# Mutating a minibinder against a PemK/MazF family toxin

The target was a bacterial type II toxin-antitoxin system PemK/MazF family toxin.

Target sequence: MTGSTALQQGDVVWAELPKRQPPGQEQHGRRPVVVVGLPQLHQQLPHRLVVVVPLTRTNLRGPLCPSLQAGAGGLPAESTALVHQVTAVDERRIVGSLGRLAGTEFEPIRQGLLKLFS

Starting binder sequence: HEDLFDLLYSFMLKEKKENNMSDEEFQKAFGGLQIFFKALKGFFEEVKDKDRIIEVLIKIGENFMEENPDEVKSGKYPFNIKLMIKVLKKLKS

This is the structural model for those sequences.
Amino acid sequence: MTGSTALQQGDVVWAELPKRQPPGQEQHGRRPVVVVGLPQLHQQLPHRLVVVVPLTRTNLRGPLCPSLQAGAGGLPAESTALVHQVTAVDERRIVGSLGRLAGTEFEPIRQGLLKLFS
Amino acid sequence: HEDLFDLLYSFMLKEKKENNMSDEEFQKAFGGLQIFFKALKGFFEEVKDKDRIIEVLIKIGENFMEENPDEVKSGKYPFNIKLMIKVLKKLKS
Repeated sequence: MTGSTALQQGDVVWAELPKRQPPGQEQHGRRPVVVVGLPQLHQQLPHRLVVVVPLTRTNLRGPLCPSLQAGAGGLPAESTALVHQVTAVDERRIVGSLGRLAGTEFEPIRQGLLKLFS
Repeated sequence: HEDLFDLLYSFMLKEKKENNMSDEEFQKAFGGLQIFFKALKGFFEEVKDKDRIIEVLIKIGENFMEENPDEVKSGKYPFNIKLMIKVLKKLKS
């Protein structure tokens, strides 16, 4: 039983994102992300892929950039979810947990994902 | 939705036959779709427009390749995200 390490949708975690982020954003490879989907264990895949939405402290506004208040999911500061950067990461890149978003905090992220493709 | 997953699988089988894909190539493309689709299973419960679901899967795959080019090239994963995206784009049209 590994309950303290089991990822769930809405978890806010630290992830080491690849250096190939757009210029000017990758100097700190470790970023908070929101877990939006957990892959099922694939028999031939040695590690799970976790679907995440990265967070930033940059104030962006719009339906694809929902805002999260300081304290949400354990975040130390107000943050913005970059829904258009939804991606998958190897679970080994997840290096710590901050907490979990409440359903009302997660829902704008979910709705943003659904609106990416109008 | 099990129905959407079955539909995607049948379209991937059609693509396999039309392009003479090997079984190995097909399993790599299907493996990627299976992983990403199942990861978002609860996310899709309210979505009835399959094109929206297909677009989310395409976006995840594209961002994954952009952020992990060495890992994709190395064959570390038992799936082919480029082929998965190609098939998904055909399903949209």

The structures and binding outcomes here are all computed predictions, with no affinity measurements behind them.

## F36L/D49N

The F36L/D49N mutant was predicted to bind more strongly than the starting design, and became the running best. In the binder's second helix, F36 had rested against target L49 and A88, whereas the smaller leucine kept only L49. Loop position 49 of the binder made no lasting contact in either form. Binder F43 gained target F117, so the helix may have settled differently, but neither mutation could be credited alone.

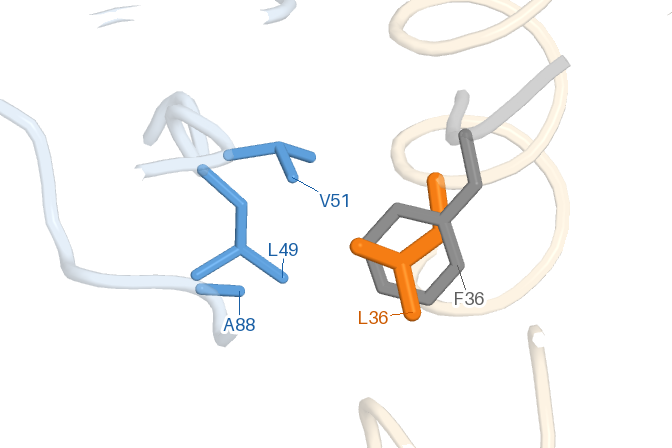
F36L beside target L49, V51 and A88, with the old side chain gray, the new one orange and target residues blue. Only one of the repeated predictions is pictured each time, with dashes for its possible hydrogen bonds; some don't hold up in repeat predictions, and the text doesn't count them.

## F64Y/Y77L

What F64Y/Y77L produced in the model was essentially unaltered binding, so the running best stayed. In the third helix, tyrosine kept F64's packing against target A88 and its backbone hydrogen bond to T87. In a binder loop, leucine gave up Y77's contact with target D90 and hydrogen bond to R93, which suggested that these were dispensable here.

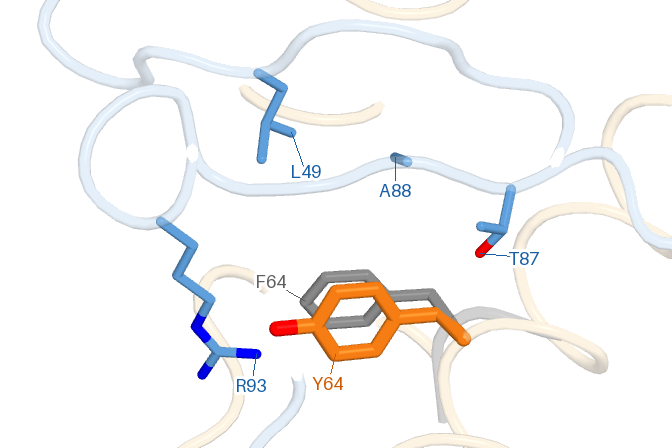
F64Y with target L49, T87, A88 and R93.

## F43Y/V56K

F43Y/V56K gave a far worse predicted binder, and was dropped. No reliable bound arrangement emerged. Previously, F43 in the second helix had lain against target R110, L113, L114 and F117, and V56 in the third had also touched F117. Burying a lysine's charge in this largely hydrophobic patch could be costly, though this mutant alone could not separate that from the tyrosine's effect.

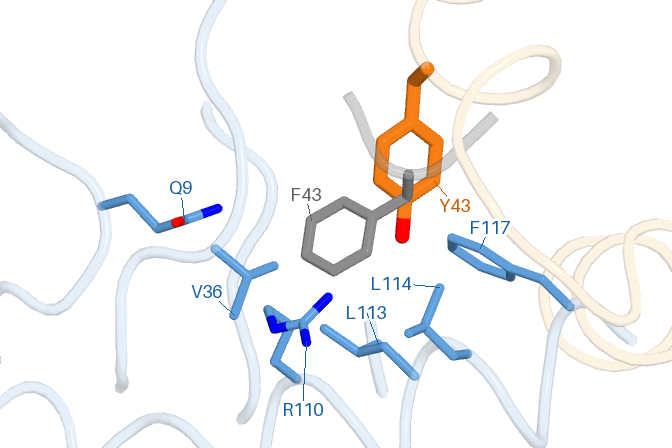
F43Y laid onto the earlier design's pose, with target Q9, V36, R110, L113, L114 and F117.

## K38D/F43Y/E46H

Once K38D/F43Y/E46H was made, the binder was expected to grip the target far more tightly, and this became the running best. All three positions lay in the second helix. K38 had touched only target P39, but aspartate also reached Q40 and L41 and hydrogen-bonded to their backbone, as a short carboxylate can with exposed amides.

Y43 kept the ring's packing on target L113, L114 and F117, traded R110 for V36, and added hydrogen bonds to Q9 and the V36 backbone. H46 still touched target L114 but lost the glutamate's salt bridge to R110. The new hydrogen bonds plausibly outweighed that loss, although the credit remained shared. Since tyrosine was tolerated here, V56K became the likelier cause of the previous result.

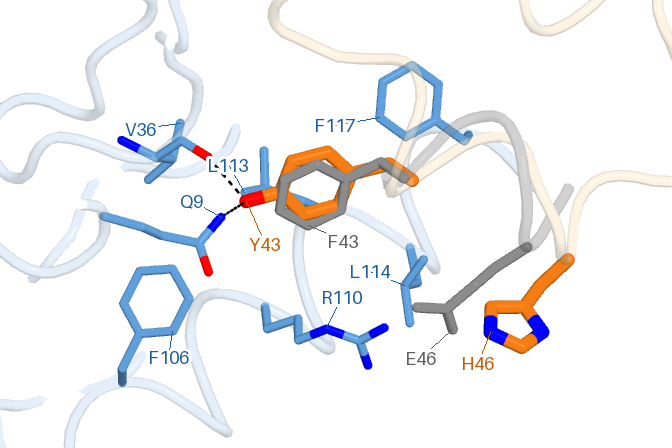
F43Y and E46H with target Q9, V36, F106, R110, L113, L114 and F117.

## R52K/N63D

With R52K/N63D, predicted binding came out weaker than for the running best, and both third-helix mutations were discarded. Lysine stayed against target F117 and S118 but lost arginine's hydrogen bonds to the L116 and S118 backbone. N63 had hydrogen-bonded to the backbone of target V86 and to T87, whereas aspartate only grazed T87. Aspartate lacks asparagine's side-chain hydrogen-bond donor, which may have mattered.

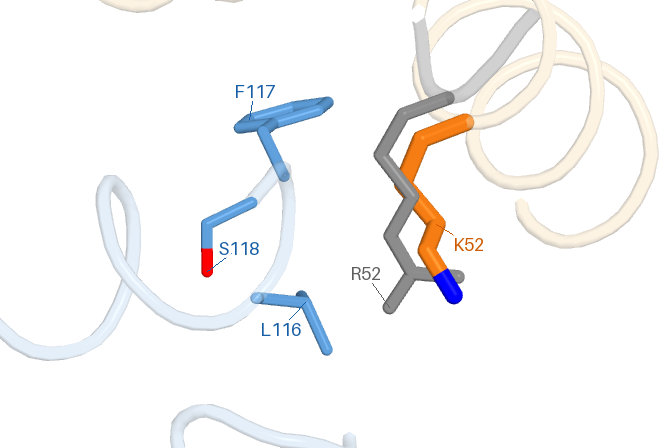
R52K with target L116, F117 and S118.

## G42N/N63Q/L91V

The G42N/N63Q/L91V mutant was predicted to bind more weakly than the running best, and was set aside. Glutamine kept the amide at binder position 63, yet lost the hydrogen bonds to target V86 and T87, perhaps because it was too long. N42, in the second helix, brushed target L114, where glycine had made no lasting contact. Position 91, in the fifth helix, stayed off the target.

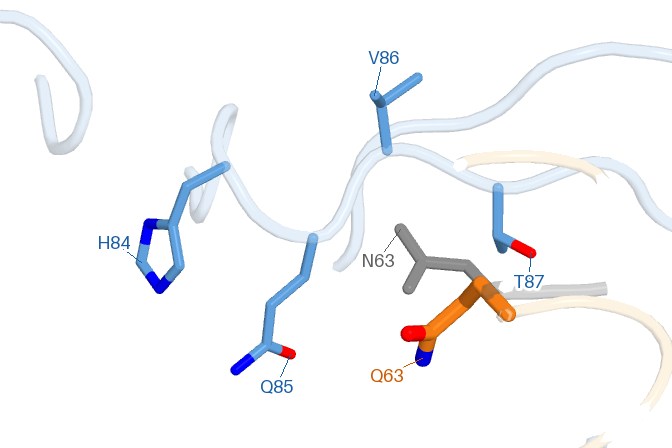
N63Q with target H84, Q85, V86 and T87.

## A39K/F79W

What A39K/F79W produced was much weaker predicted binding, and neither mutation was kept. A39, in the second helix, had nestled against target G37, L38 and P39. Lysine reached L49 and V51 and hydrogen-bonded to the target backbone, but lost P39, as did binder I35 and D38. The long, charged side chain may have crowded a site suited to alanine. In a binder loop, W79 kept F79's contact with target L49 but lost L45.

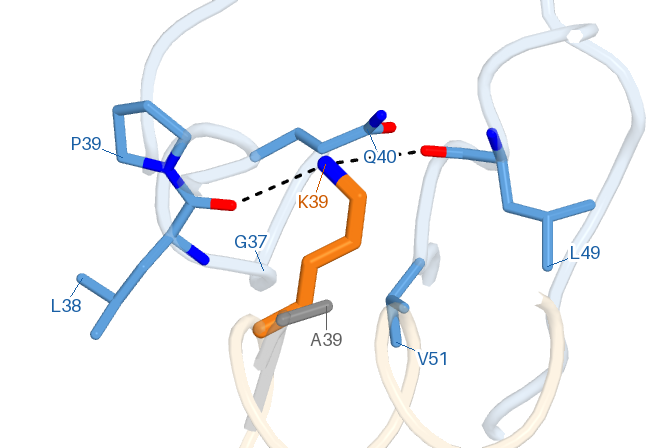
A39K with target G37, L38, P39, Q40, L49 and V51.

## I35L/Y43F

I35L/Y43F made a worse predicted binder, leaving the running best in place. In the second helix, L35 still touched target P39 and L49, exchanging R48 for L45. F43 held on to target L113, L114 and F117 but, without a hydroxyl, lost the hydrogen bonds to Q9 and the V36 backbone. This supported a role for the hydroxyl, though I35L could also have contributed.

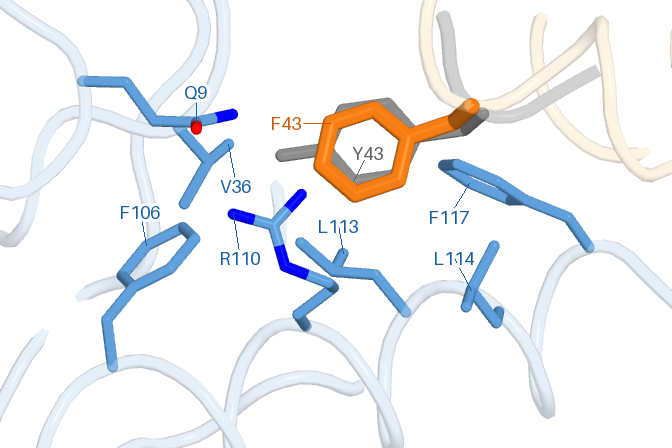
Y43F with target Q9, V36, F106, R110, L113, L114 and F117.

## V56R/I81Y

Once V56R/I81Y was made, the modelled grip was far looser than that of the running best, and the mutant was rejected. No dependable complex was found. Binder V56 had rested on target F117, while I81, in the fifth helix, had only skimmed target L49. As with V56K, a long, positive side chain had replaced valine, suggesting that this hydrophobic site tolerated one poorly, although neither mutation was tested alone.

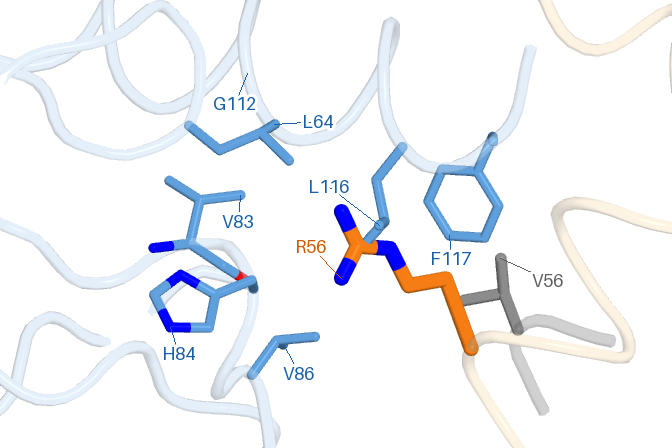
V56R laid onto the earlier design's pose, with target L64, V83, H84, V86, G112, L116 and F117.

## D70E/E71F

With D70E/E71F, computed binding came out weaker, so the running best was retained. In the fourth helix, E71 had formed a salt bridge with target R93, and phenylalanine made no lasting contact in its place. E70 picked up a salt bridge to R93, which D70 had hardly reached. Moving the bridge apparently did not make up for losing the acid at position 71.

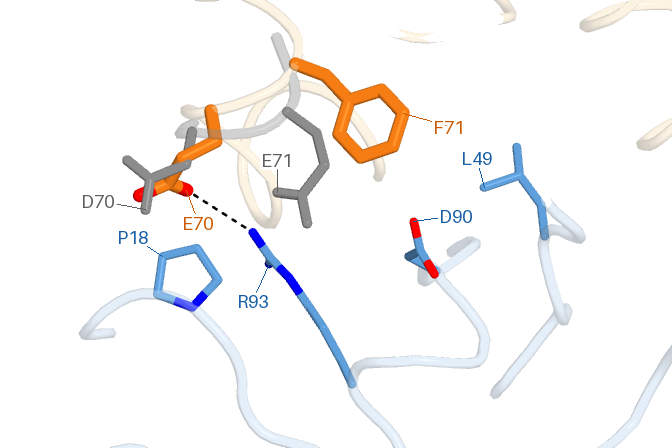
E71F and D70E with target P18, L49, D90 and R93.

## G32A/E67D

The G32A/E67D mutant was predicted to bind more strongly, and became the running best. In the third helix, aspartate kept E67's salt bridge to target R20 and its packing on T87, while adding a hydrogen bond to T87 and contact with L17. The shorter acid may have fitted more snugly. Position 32 made no lasting target contact, but alanine favors helices more than glycine does and may have steadied the second helix.

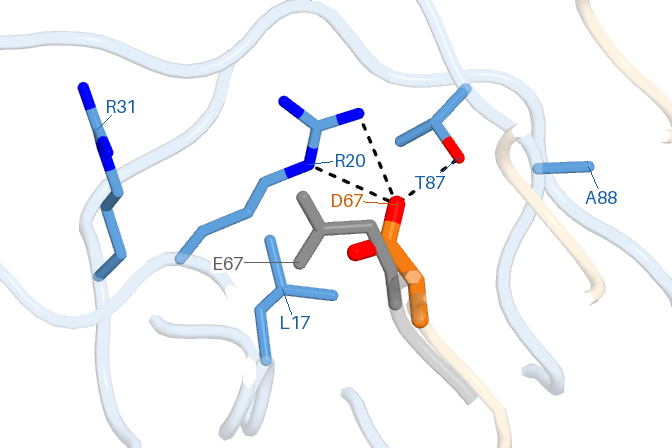
E67D with target L17, R20, R31, T87 and A88.

## N63Q/E66K/E71D

What N63Q/E66K/E71D produced was weaker predicted binding, and it was not carried forward. Binder Q63 touched target T87 but again lacked the hydrogen bond to the V86 backbone. Nearby, position 66 made no lasting contact with either charge. Binder D71 kept the salt bridge to target R93 and drew away from the like-charged D90, leaving position 63 as the clearer suspect.

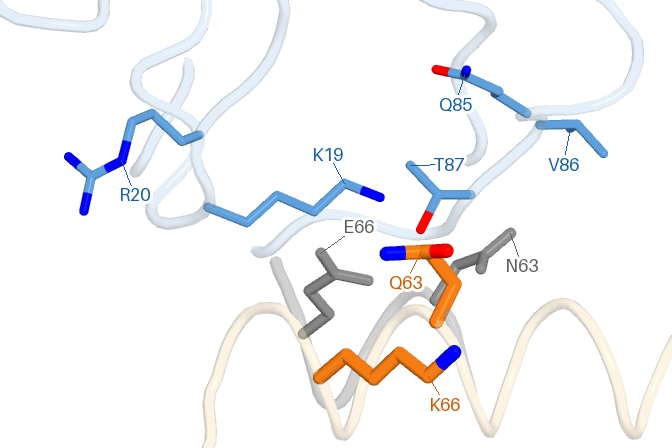
N63Q and E66K with target K19, R20, Q85, V86 and T87.

## A39Q/R52K/F64W

A39Q/R52K/F64W yielded a worse predicted binder, and was discarded. Like lysine before it, binder Q39 hydrogen-bonded to the target backbone and reached V51 but lost P39, again hinting at crowding. Binder K52 lost contact with target F117 and the hydrogen bond to the S118 backbone. Binder W64 kept target A88 and gained a backbone hydrogen bond to T87, but left L49. Any of these could have contributed.

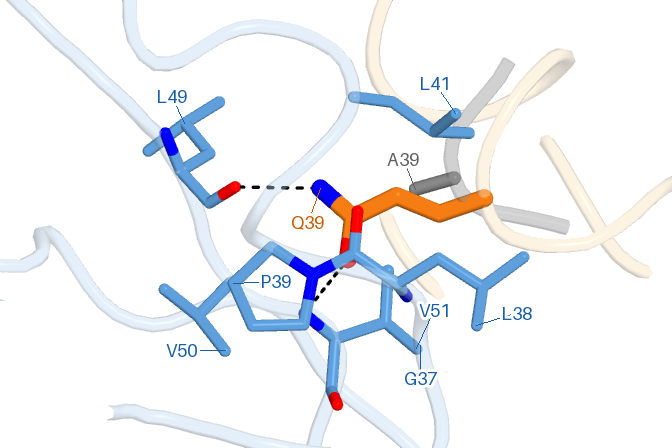
A39Q with target G37, L38, P39, L41, L49, V50 and V51.

## N63Q/L91V

Once N63Q/L91V was made, the binder was expected to hold the target more loosely than the running best, which stayed. Binder Q63 lay against target R20 and T87 without bonding to the V86 backbone, and binder D67 lost its hydrogen bond to T87. V91 remained off the target, though an effect on the binder's fold was possible. Every mutant replacing N63 had lost the V86 bond and fared worse, suggesting that both its length and its amide mattered.

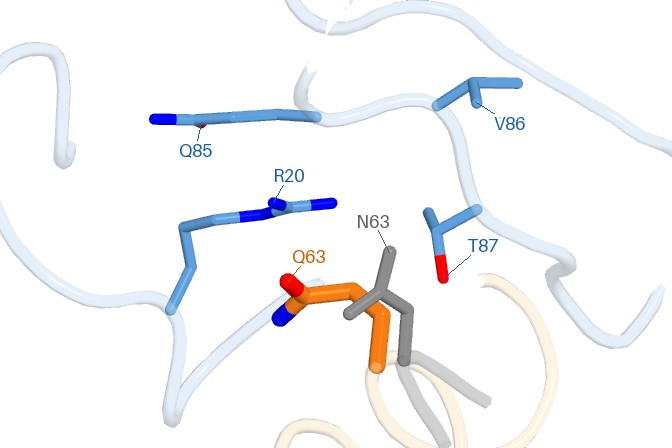
N63Q with target R20, Q85, V86 and T87.

## D38S/V47P/E66K

With D38S/V47P/E66K, predicted binding came out far weaker, and the mutant was dropped. The binder shifted on the target. S38 kept target P39 and a hydrogen bond to the Q40 backbone, but lost aspartate's hold on L41. In the loop after the second helix, proline lost V47's contact with target F117 and may have distorted the backbone. Binder position 66 again made no lasting contact.

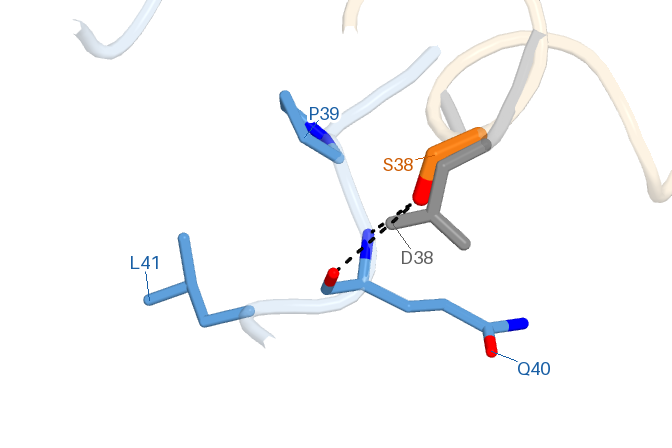
D38S with target P39, Q40 and L41.

## L7Q/K76F

The L7Q/K76F mutant was predicted to bind more weakly than the running best, and was not kept. Neither position 7, in the first helix, nor position 76, in a loop, touched the target steadily before or after, so their contacts did not explain the result. Elsewhere, binder N68 lost its contacts with target V89 and the D90 backbone, possibly through an indirect change in the fold.

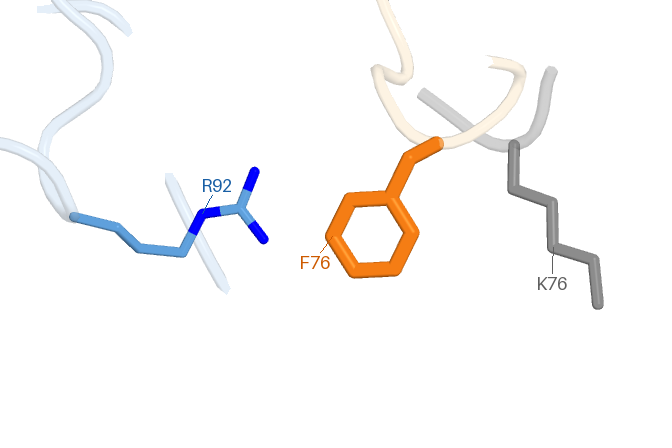
K76F with target R92.

## The final design

The best design overall was the G32A/E67D mutant, which also carried F36L/D49N and K38D/F43Y/E46H. It was predicted to bind far better than the starting design, with a confidently modelled interface.

Final binder sequence: HEDLFDLLYSFMLKEKKENNMSDEEFQKAFGALQILFDALKGYFEHVKNKDRIIEVLIKIGENFMEDNPDEVKSGKYPFNIKLMIKVLKKLKS

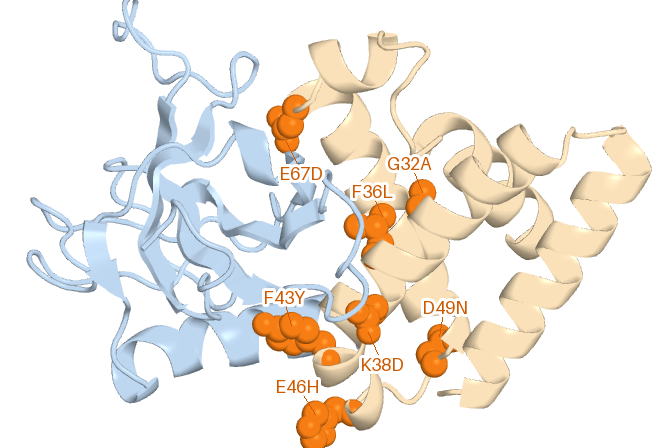
The whole final complex, with the target pale blue, the binder pale orange and the side chains that differ from the start as orange spheres.

## What this target wants from a binder

The predictions favored hydrophobic packing edged by well-placed hydrogen bonds. Binder L40, Y43, F44, V47 and V56 gathered around target F117, with tyrosine at 43 also bonding to target Q9 and the V36 backbone. Binder I35, L36, F64 and F79 covered target L49. Against the target loop from G37 to L41, the favored binder residues were a small alanine at 39 and an aspartate at 38 to engage the backbone.

The other favored polar residues were binder R52 for the backbone at the target's C-terminus, N63 for the target V86 backbone, D67 for target R20 and T87, and an acid at 71 for target R93.

The predictions argued against long, positive side chains at binder position 56, long ones at 39, lysine at 52, and replacing N63 even with a close relative. Removing the Y43 hydroxyl or combining D38S with V47P also looked unwise. Because every mutant carried several mutations, these preferences remain inferences, firmest where different combinations agreed.